# Tuning a nanobody against a bacterial DUF433 protein

The starting design is a nanobody that sits against helices and neighbouring loops of a bacterial DUF433 domain-containing protein, using all three CDR loops and part of its framework. Every structure and outcome here is a computational prediction, with no experiment behind it.

Target sequence: MTLNWDNCPAVSRSSDVMSGAVVFAGTRVPVSALFENIEGGATIDDFLSWFEGVTKEQVNEVLEFATSSLAPA

Starting nanobody: QVQLVESGGGLVQAGGSLRLSCAASGITSRISYMGWYRQAPGKERELVAGISSDGSSTYYADSVKGRFTISRDNAKNTVYLQMNSLKPEDTAVYYCAAIDRDTYILRYWGQGTQVTVSS

Co-folded model of the target and the binder:
Amino acid sequence: MTLNWDNCPAVSRSSDVMSGAVVFAGTRVPVSALFENIEGGATIDDFLSWFEGVTKEQVNEVLEFATSSLAPA
Amino acid sequence: QVQLVESGGGLVQAGGSLRLSCAASGITSRISYMGWYRQAPGKERELVAGISSDGSSTYYADSVKGRFTISRDNAKNTVYLQMNSLKPEDTAVYYCAAIDRDTYILRYWGQGTQVTVSS
Repeated sequence: MTLNWDNCPAVSRSSDVMSGAVVFAGTRVPVSALFENIEGGATIDDFLSWFEGVTKEQVNEVLEFATSSLAPA
Repeated sequence: QVQLVESGGGLVQAGGSLRLSCAASGITSRISYMGWYRQAPGKERELVAGISSDGSSTYYADSVKGRFTISRDNAKNTVYLQMNSLKPEDTAVYYCAAIDRDTYILRYWGQGTQVTVSS
């Protein structure tokens, strides 16, 4: 089962953008890139400096969404 | 395949200058943002400076603002870091790094060049 990202207001999905990948709303930046870059040692501030179209608020919303998905059923 | 090769590191006295170069080769059309990271022993790797693919936007860590300048020559696929007014705390291995244009992942890394600033 994948997360239902339709419930996250900071993101969007469209077949015309990144082959339907979940991206930060208003950008072509995949949400997965946040997690992969953090795993590779980047900070959130590094990520935001690379992708000026992505806001700190959007990153926080994505993190909060992911955290809440881990809550006990 | 993308390869990044750093040069220009070395030993310098405090107050001195060095110029780092990072030459990219291979499928360089896959490179977007490029930047310089540094890591001192026992410390976290930190982003020092970055530059957009067309050179129009630059980023500097607060610790280096006013002393370091990043630039890019896309005809040569090379990024430079001019380091002036060097301090002992700038001592680190400096890594050139690049973001893959299609995946948005910081994927390409050089092997690093040592910069040592003596007091």

Residues are numbered sequentially along each chain, not by an antibody scheme. The binder's Tyr33, Ile99 and Leu106 gather around target Trp50, and Ile99 also meets target Phe51. In CDR3, Tyr104 lies against the target's Met18, Arg28, Val29, Pro30 and Phe51, Ile105 rests on target Glu36, and the backbones of Tyr104 and Leu106 hydrogen-bond to target Asn37. From CDR2, Ser57 hydrogen-bonds to target Glu52 and Tyr59 touches target Ser49. Framework residues Tyr37 and Leu47 meet target Asp46.

## CDR1 and CDR2 along the target's Ser49 to Glu52

What do Y33H in CDR1 and S57H in CDR2 do to the starting design?

Result: Computed binding goes up sharply. Tyr33 only leaned on target Trp50, whereas the smaller His33 hydrogen-bonds to its backbone and contacts both Trp50 and Phe51. His57 keeps serine's hydrogen bond to target Glu52, packs against it and adds a bond to the backbone of target Ser49. Binder Tyr37 also gains a hydrogen bond to Trp50. Compact polar rings seem to suit this stretch, though neither mutation can take the credit alone. Both carry forward in the running best.

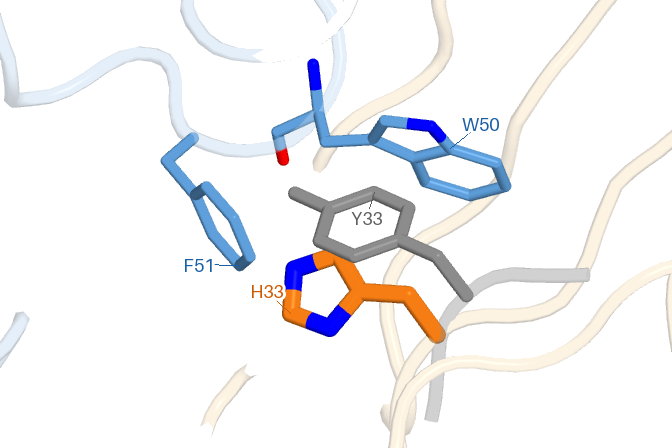
Y33H beside target Trp50 and Phe51, with the old side chain in gray, the new one in orange and target residues in blue. Only one of the repeated predictions is pictured each time, with dashes for its possible hydrogen bonds; the text counts only contacts that most of the models share.

## The binder surface around target Trp50 and Phe51

How does the running best respond to Y59K in CDR2 with I99L and I105F in CDR3?

Result: The design is strongly disfavored by the calculation. Tyr59 touched target Ser49, Ile99 met target Trp50 and Phe51, and Ile105 met target Glu36. The variant cannot be placed reliably, so its contacts cannot show whether the new charge, altered branching or added bulk is responsible.

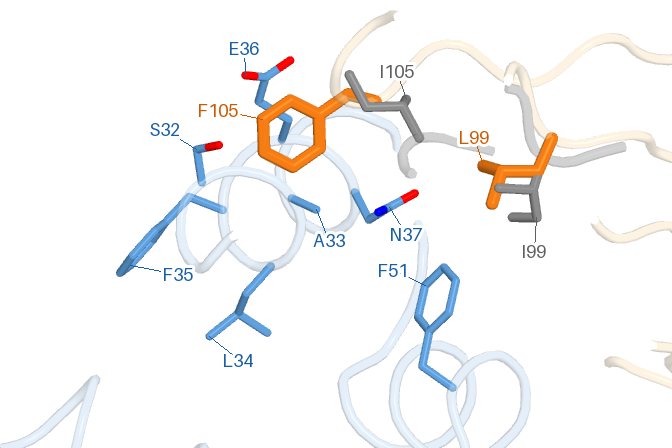
I99L and I105F laid onto the earlier pose, beside target Ser32 through Asn37 and Phe51.

What about H33E and M34N, both in CDR1?

Result: This pair is expected to reduce affinity. Glu33 still touches target Trp50 but loses histidine's backbone hydrogen bond and its contact with target Phe51. Binder residue 34 only grazes Trp50 as either methionine or asparagine. Losing the ring at 33 is the more visible explanation, although Asn34 could also unsettle the nanobody's fold.

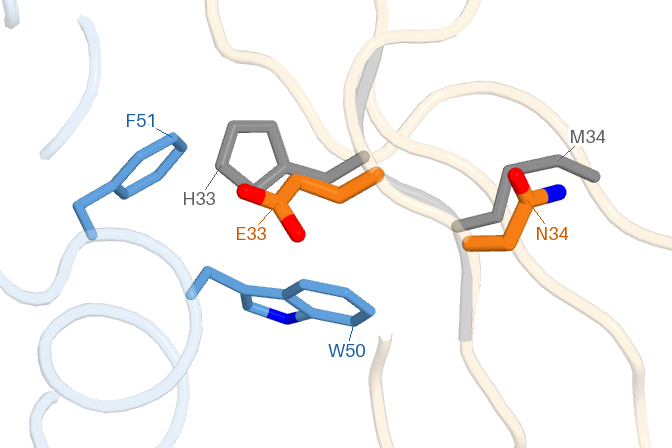
H33E and M34N near target Trp50 and Phe51.

## CDR3 and its neighbours, facing the target's Pro30 and Asn37

How do the CDR3 mutations I99L, T103F and I105T fare together?

Result: They underperform badly in silico, and no dependable pose emerges. The isoleucines had supplied packing against target Trp50, Phe51 and Glu36, while Thr103 hardly reached target Ala33. Reshaping those contacts while adding a large ring may disturb the loop's fit.

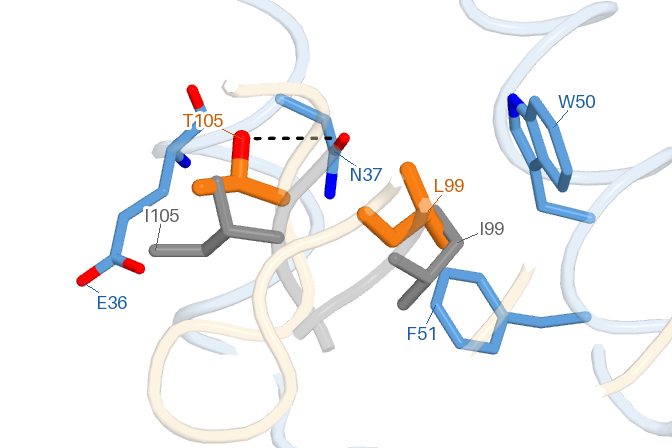
I99L and I105T with target Glu36, Asn37, Trp50 and Phe51.

What if H57S restores the original CDR2 serine while Y104R and I105S alter CDR3?

Result: Computed binding drops steeply, leaving the nanobody's position uncertain. The design gives up the histidine that bonded to target Ser49 and Glu52, along with the isoleucine on target Glu36. Arginine may also be a poor match for Tyr104's largely nonpolar patch, which lies near the target's own Arg28.

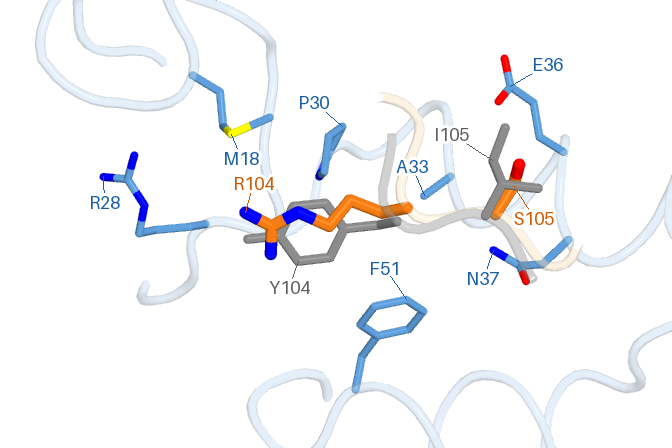
Y104R and I105S among target Met18, Arg28, Pro30, Glu36, Asn37 and Phe51.

What comes of combining Y59P, A97K and Y104F?

Result: The combination is predicted to be very damaging. The contacts do little to explain it: Pro59 still meets target Ser49, and Phe104 keeps tyrosine's packing and backbone bond. At the base of CDR3, Ala97 brushed target Trp50, while Lys97 finds no stable partner. Proline may strain the CDR2 backbone, or lysine may fit poorly where alanine sat.

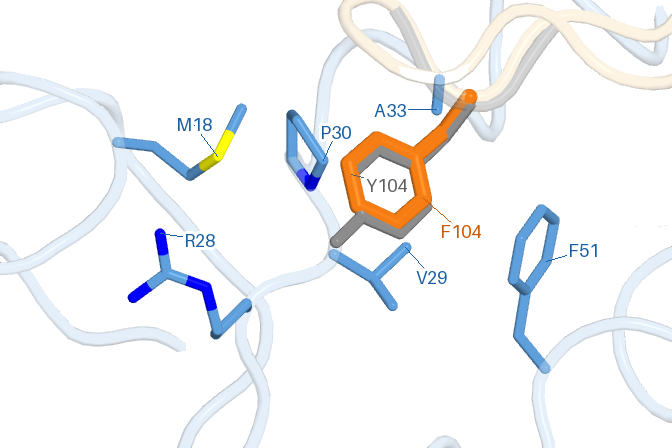
Y104F against target Met18, Arg28, Val29, Pro30, Ala33 and Phe51.

How does a design with Y59H in CDR2 and L106G in CDR3 compare?

Result: It underperforms the running best by a wide margin in silico and has no trustworthy pose. Leu106 rested on target Trp50 while its backbone bonded to target Asn37. Glycine removes that side chain and may loosen the loop, but its effect cannot be separated from replacing the tyrosine beside target Ser49.

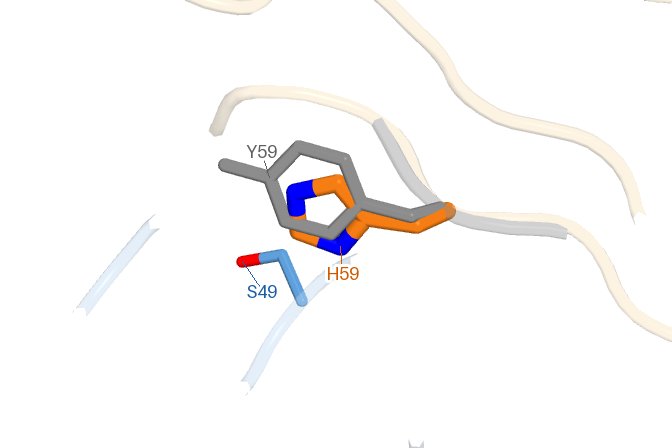
Y59H laid onto the earlier pose, next to target Ser49.

And G50T in the binder's CDR2, paired with L106F?

Result: The calculation heavily disfavors this pair and settles on no clear binding arrangement. Binder Gly50 lay just within reach of target Trp50, and Leu106 packed against the same residue. Enlarging both could crowd the tryptophan.

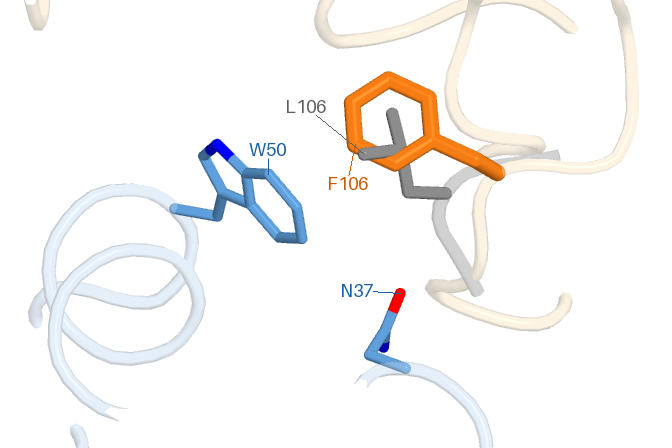
L106F beside target Asn37 and Trp50.

What happens with D102N and Y104F in CDR3?

Result: Both are predicted to be tolerated, with computed binding about level, and the running best stays as it is. Asn102, like aspartate, only skims target Met18. Phe104 retains the contacts with target Met18, Val29, Pro30 and Phe51 and the backbone bond to Asn37. The tyrosine hydroxyl thus looks dispensable, which suggests that Y59P or A97K drove the earlier loss involving Y104F.

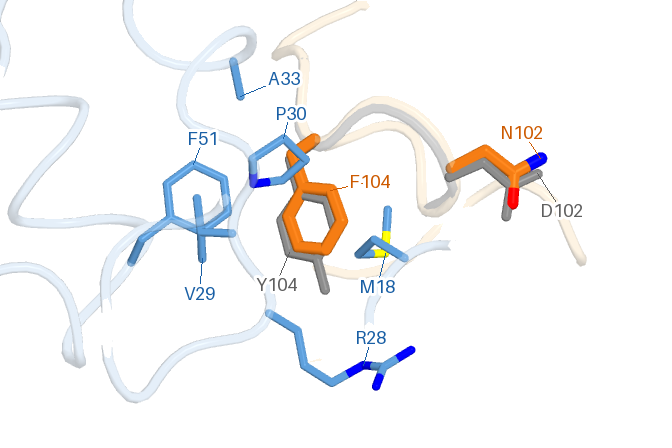
Y104F and D102N near target Met18, Arg28, Val29, Pro30 and Phe51.

What is the effect of two acidic substitutions, D102E and L106D?

Result: A large reduction in affinity is expected, and the variant's placement is unresolved. Asp102 had little contact with target Met18, and glutamate preserves its charge. The likelier cause is Asp106, which puts a charge where leucine covered target Trp50, though it is not tested alone.

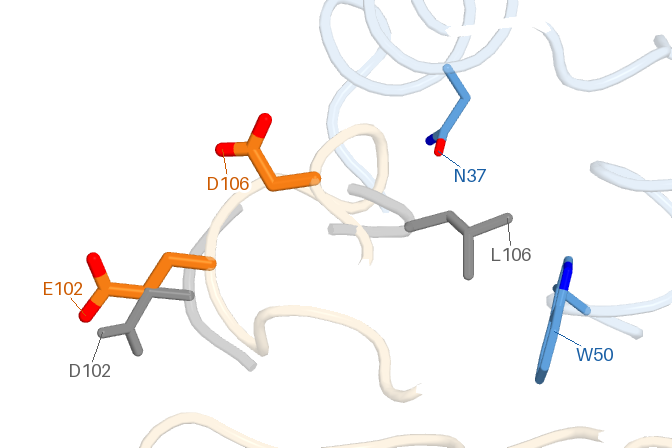
L106D and D102E laid onto the earlier pose, with target Asn37 and Trp50.

How do M34Y in CDR1 and Y104W in CDR3 perform?

Result: Computed binding goes down a long way. Trp104 keeps tyrosine's contacts and adds target Arg28, while Tyr34 remains as marginal to target Trp50 as methionine was, so the contacts do not account for the loss. Residue 34 usually points into a nanobody's core, where tyrosine might be too bulky.

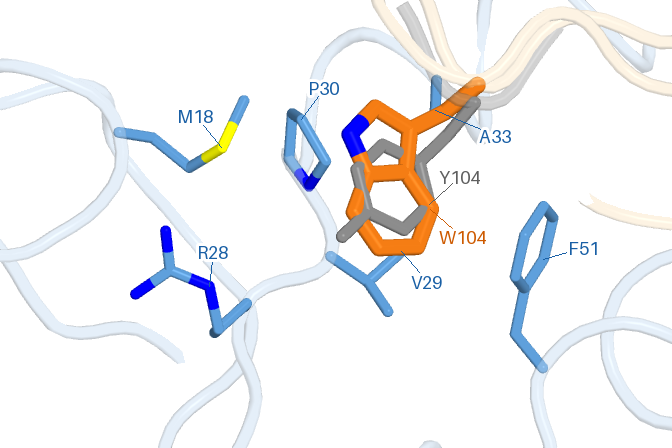
Y104W with target Met18, Arg28, Val29, Pro30, Ala33 and Phe51.

What follows from Y59D in CDR2 with Y104M and I105V in CDR3?

Result: This design outperforms the running best in silico and replaces it, so all three mutations carry forward. Asp59 adds a hydrogen bond to target Ser49, where tyrosine only packed. Val105 contacts target Ala33 and Asn37 as well as Glu36. Met104 keeps target Pro30, Phe51 and the backbone bond to Asn37 but releases Met18 and Val29. Packing is also lost between binder Tyr37 and target Asp46, and between binder Leu106 and target Trp50. A carboxylate suits a serine hydroxyl, and slimmer side chains may seat CDR3 closer to the helix, but the gain belongs to the set.

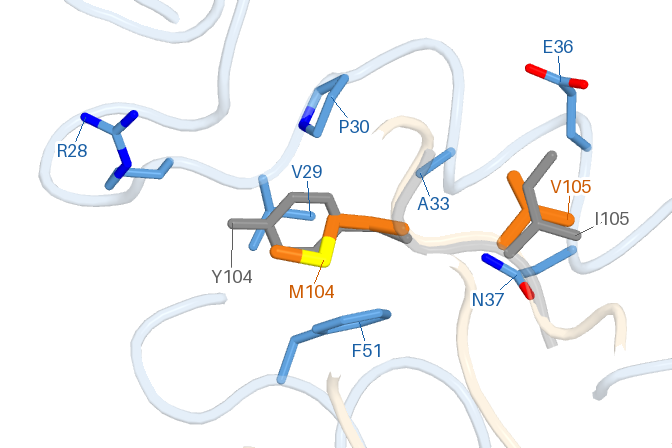
Y104M and I105V against target Pro30, Ala33, Glu36, Asn37 and Phe51.

## Side chains flanking target Trp50

Starting from this running best, what do I99T and D102S do in CDR3?

Result: They are expected to reduce affinity. Thr99 keeps target Trp50 but loses isoleucine's contact with Phe51, and Ser102 stays at the fringe of target Met18. Binder Leu106 regains its contact with Trp50 without making up the difference. Threonine is probably too short and polar to span both aromatic rings.

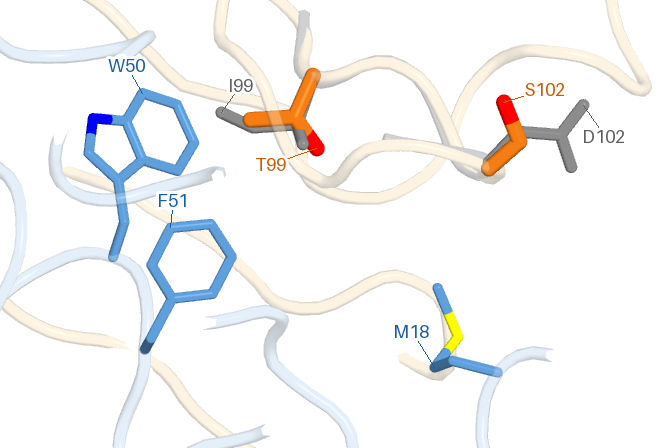
I99T and D102S with target Met18, Trp50 and Phe51.

What if G35V in CDR1 and A97Y in CDR3 enlarge two small residues?

Result: The pair is disfavored by the calculation. Both original residues scarcely touched target Trp50. Val35 now packs against it, as does Leu106, while Tyr97 makes no lasting target contact. However, binder Tyr37 loses its hydrogen bond to Trp50, Leu47 loses its packing there, and Asp59 loses its bond to target Ser49. The added bulk appears to displace existing interactions.

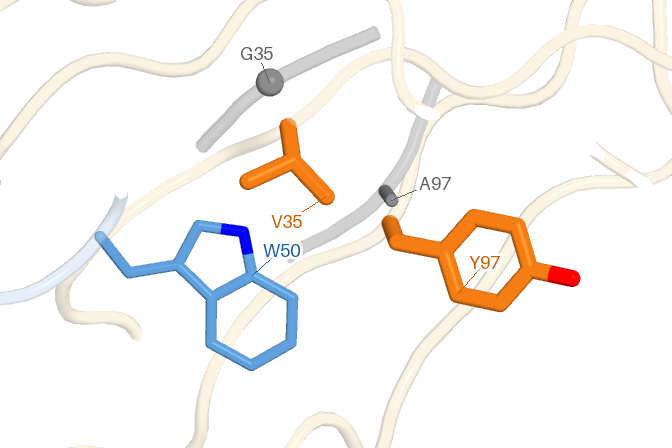
G35V and A97Y beside target Trp50.

## The three CDRs across the site

How does the design fare with H33P, V105S and the reversion D59Y?

Result: Computed binding falls greatly, and no convincing pose is found. Proline cannot supply His33's side-chain hydrogen bond to the backbone of target Trp50. Serine offers less nonpolar surface than valine to target Ala33, Glu36 and Asn37, and Tyr59 previously lacked aspartate's bond to target Ser49. Any of these could contribute.

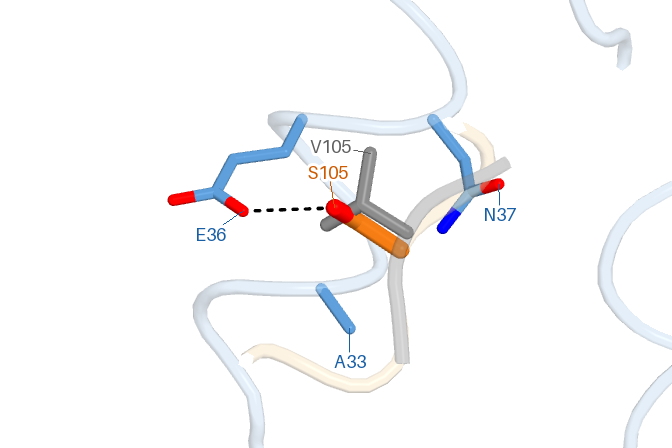
V105S near target Ala33, Glu36 and Asn37.

What about H57A in CDR2 together with M104R in CDR3?

Result: These mutations are predicted to be highly damaging, with no reliable placement on the target. Alanine removes the ring that lay against target Glu52, and arginine brings a charge to where methionine met target Pro30 and Phe51. Both designs with Arg104 fare poorly, but both also lose His57, so the causes remain entangled.

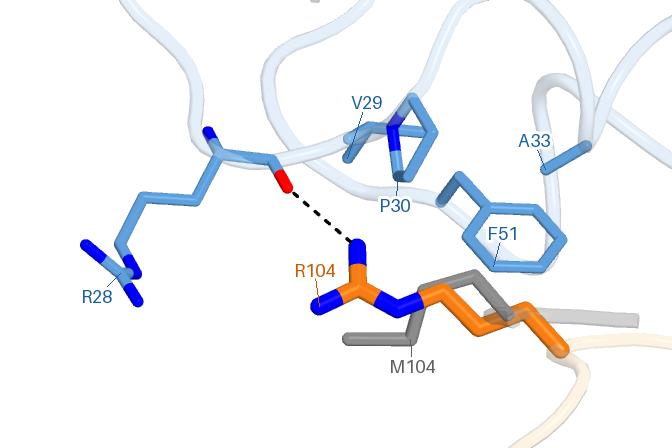
M104R among target Arg28, Val29, Pro30, Ala33 and Phe51.

## The whole interface

The best design overall carries Y33H, S57H, Y59D, Y104M and I105V. It far outperforms the starting nanobody in silico, and its interface is predicted with moderate confidence.

Final nanobody: QVQLVESGGGLVQAGGSLRLSCAASGITSRISHMGWYRQAPGKERELVAGISSDGSHTDYADSVKGRFTISRDNAKNTVYLQMNSLKPEDTAVYYCAAIDRDTMVLRYWGQGTQVTVSS

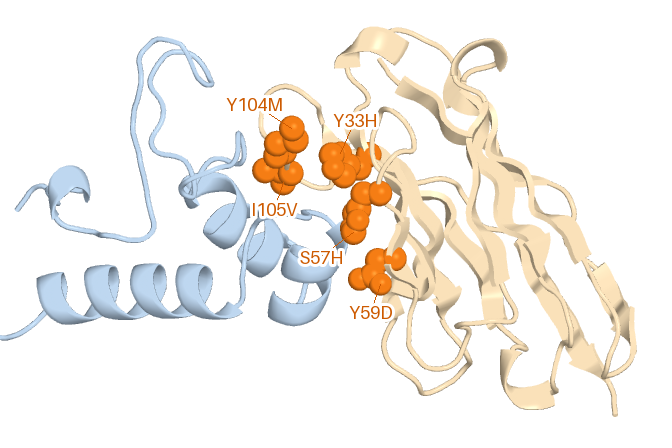
The final complex, with the target in pale blue, the binder in pale orange and side chains that differ from the start as orange spheres.

What does this target want from a binder?

The predictions favor a close fit around target Trp50 and Phe51. On the binder, that means a compact hydrogen-bonding ring at 33, a nonpolar isoleucine at 99, and framework Tyr37 and Leu47 left undisturbed. In CDR2, they favor histidine at 57 beside target Glu52 and a short hydrogen-bond acceptor, aspartate, at 59 beside target Ser49.

In CDR3, the favored designs keep backbone bonds from 104 and 106 to target Asn37, with methionine, tyrosine or phenylalanine at 104, valine or isoleucine at 105, and leucine at 106.

The calculations disfavor designs with charge at binder positions 33, 104 or 106, small polar residues at 99 or 105, proline at 33 or 59, or extra bulk at 34, 35, 50, 97 or 104 through 106. Because the mutations all come in groups, these preferences are firmer for combinations than for any single residue.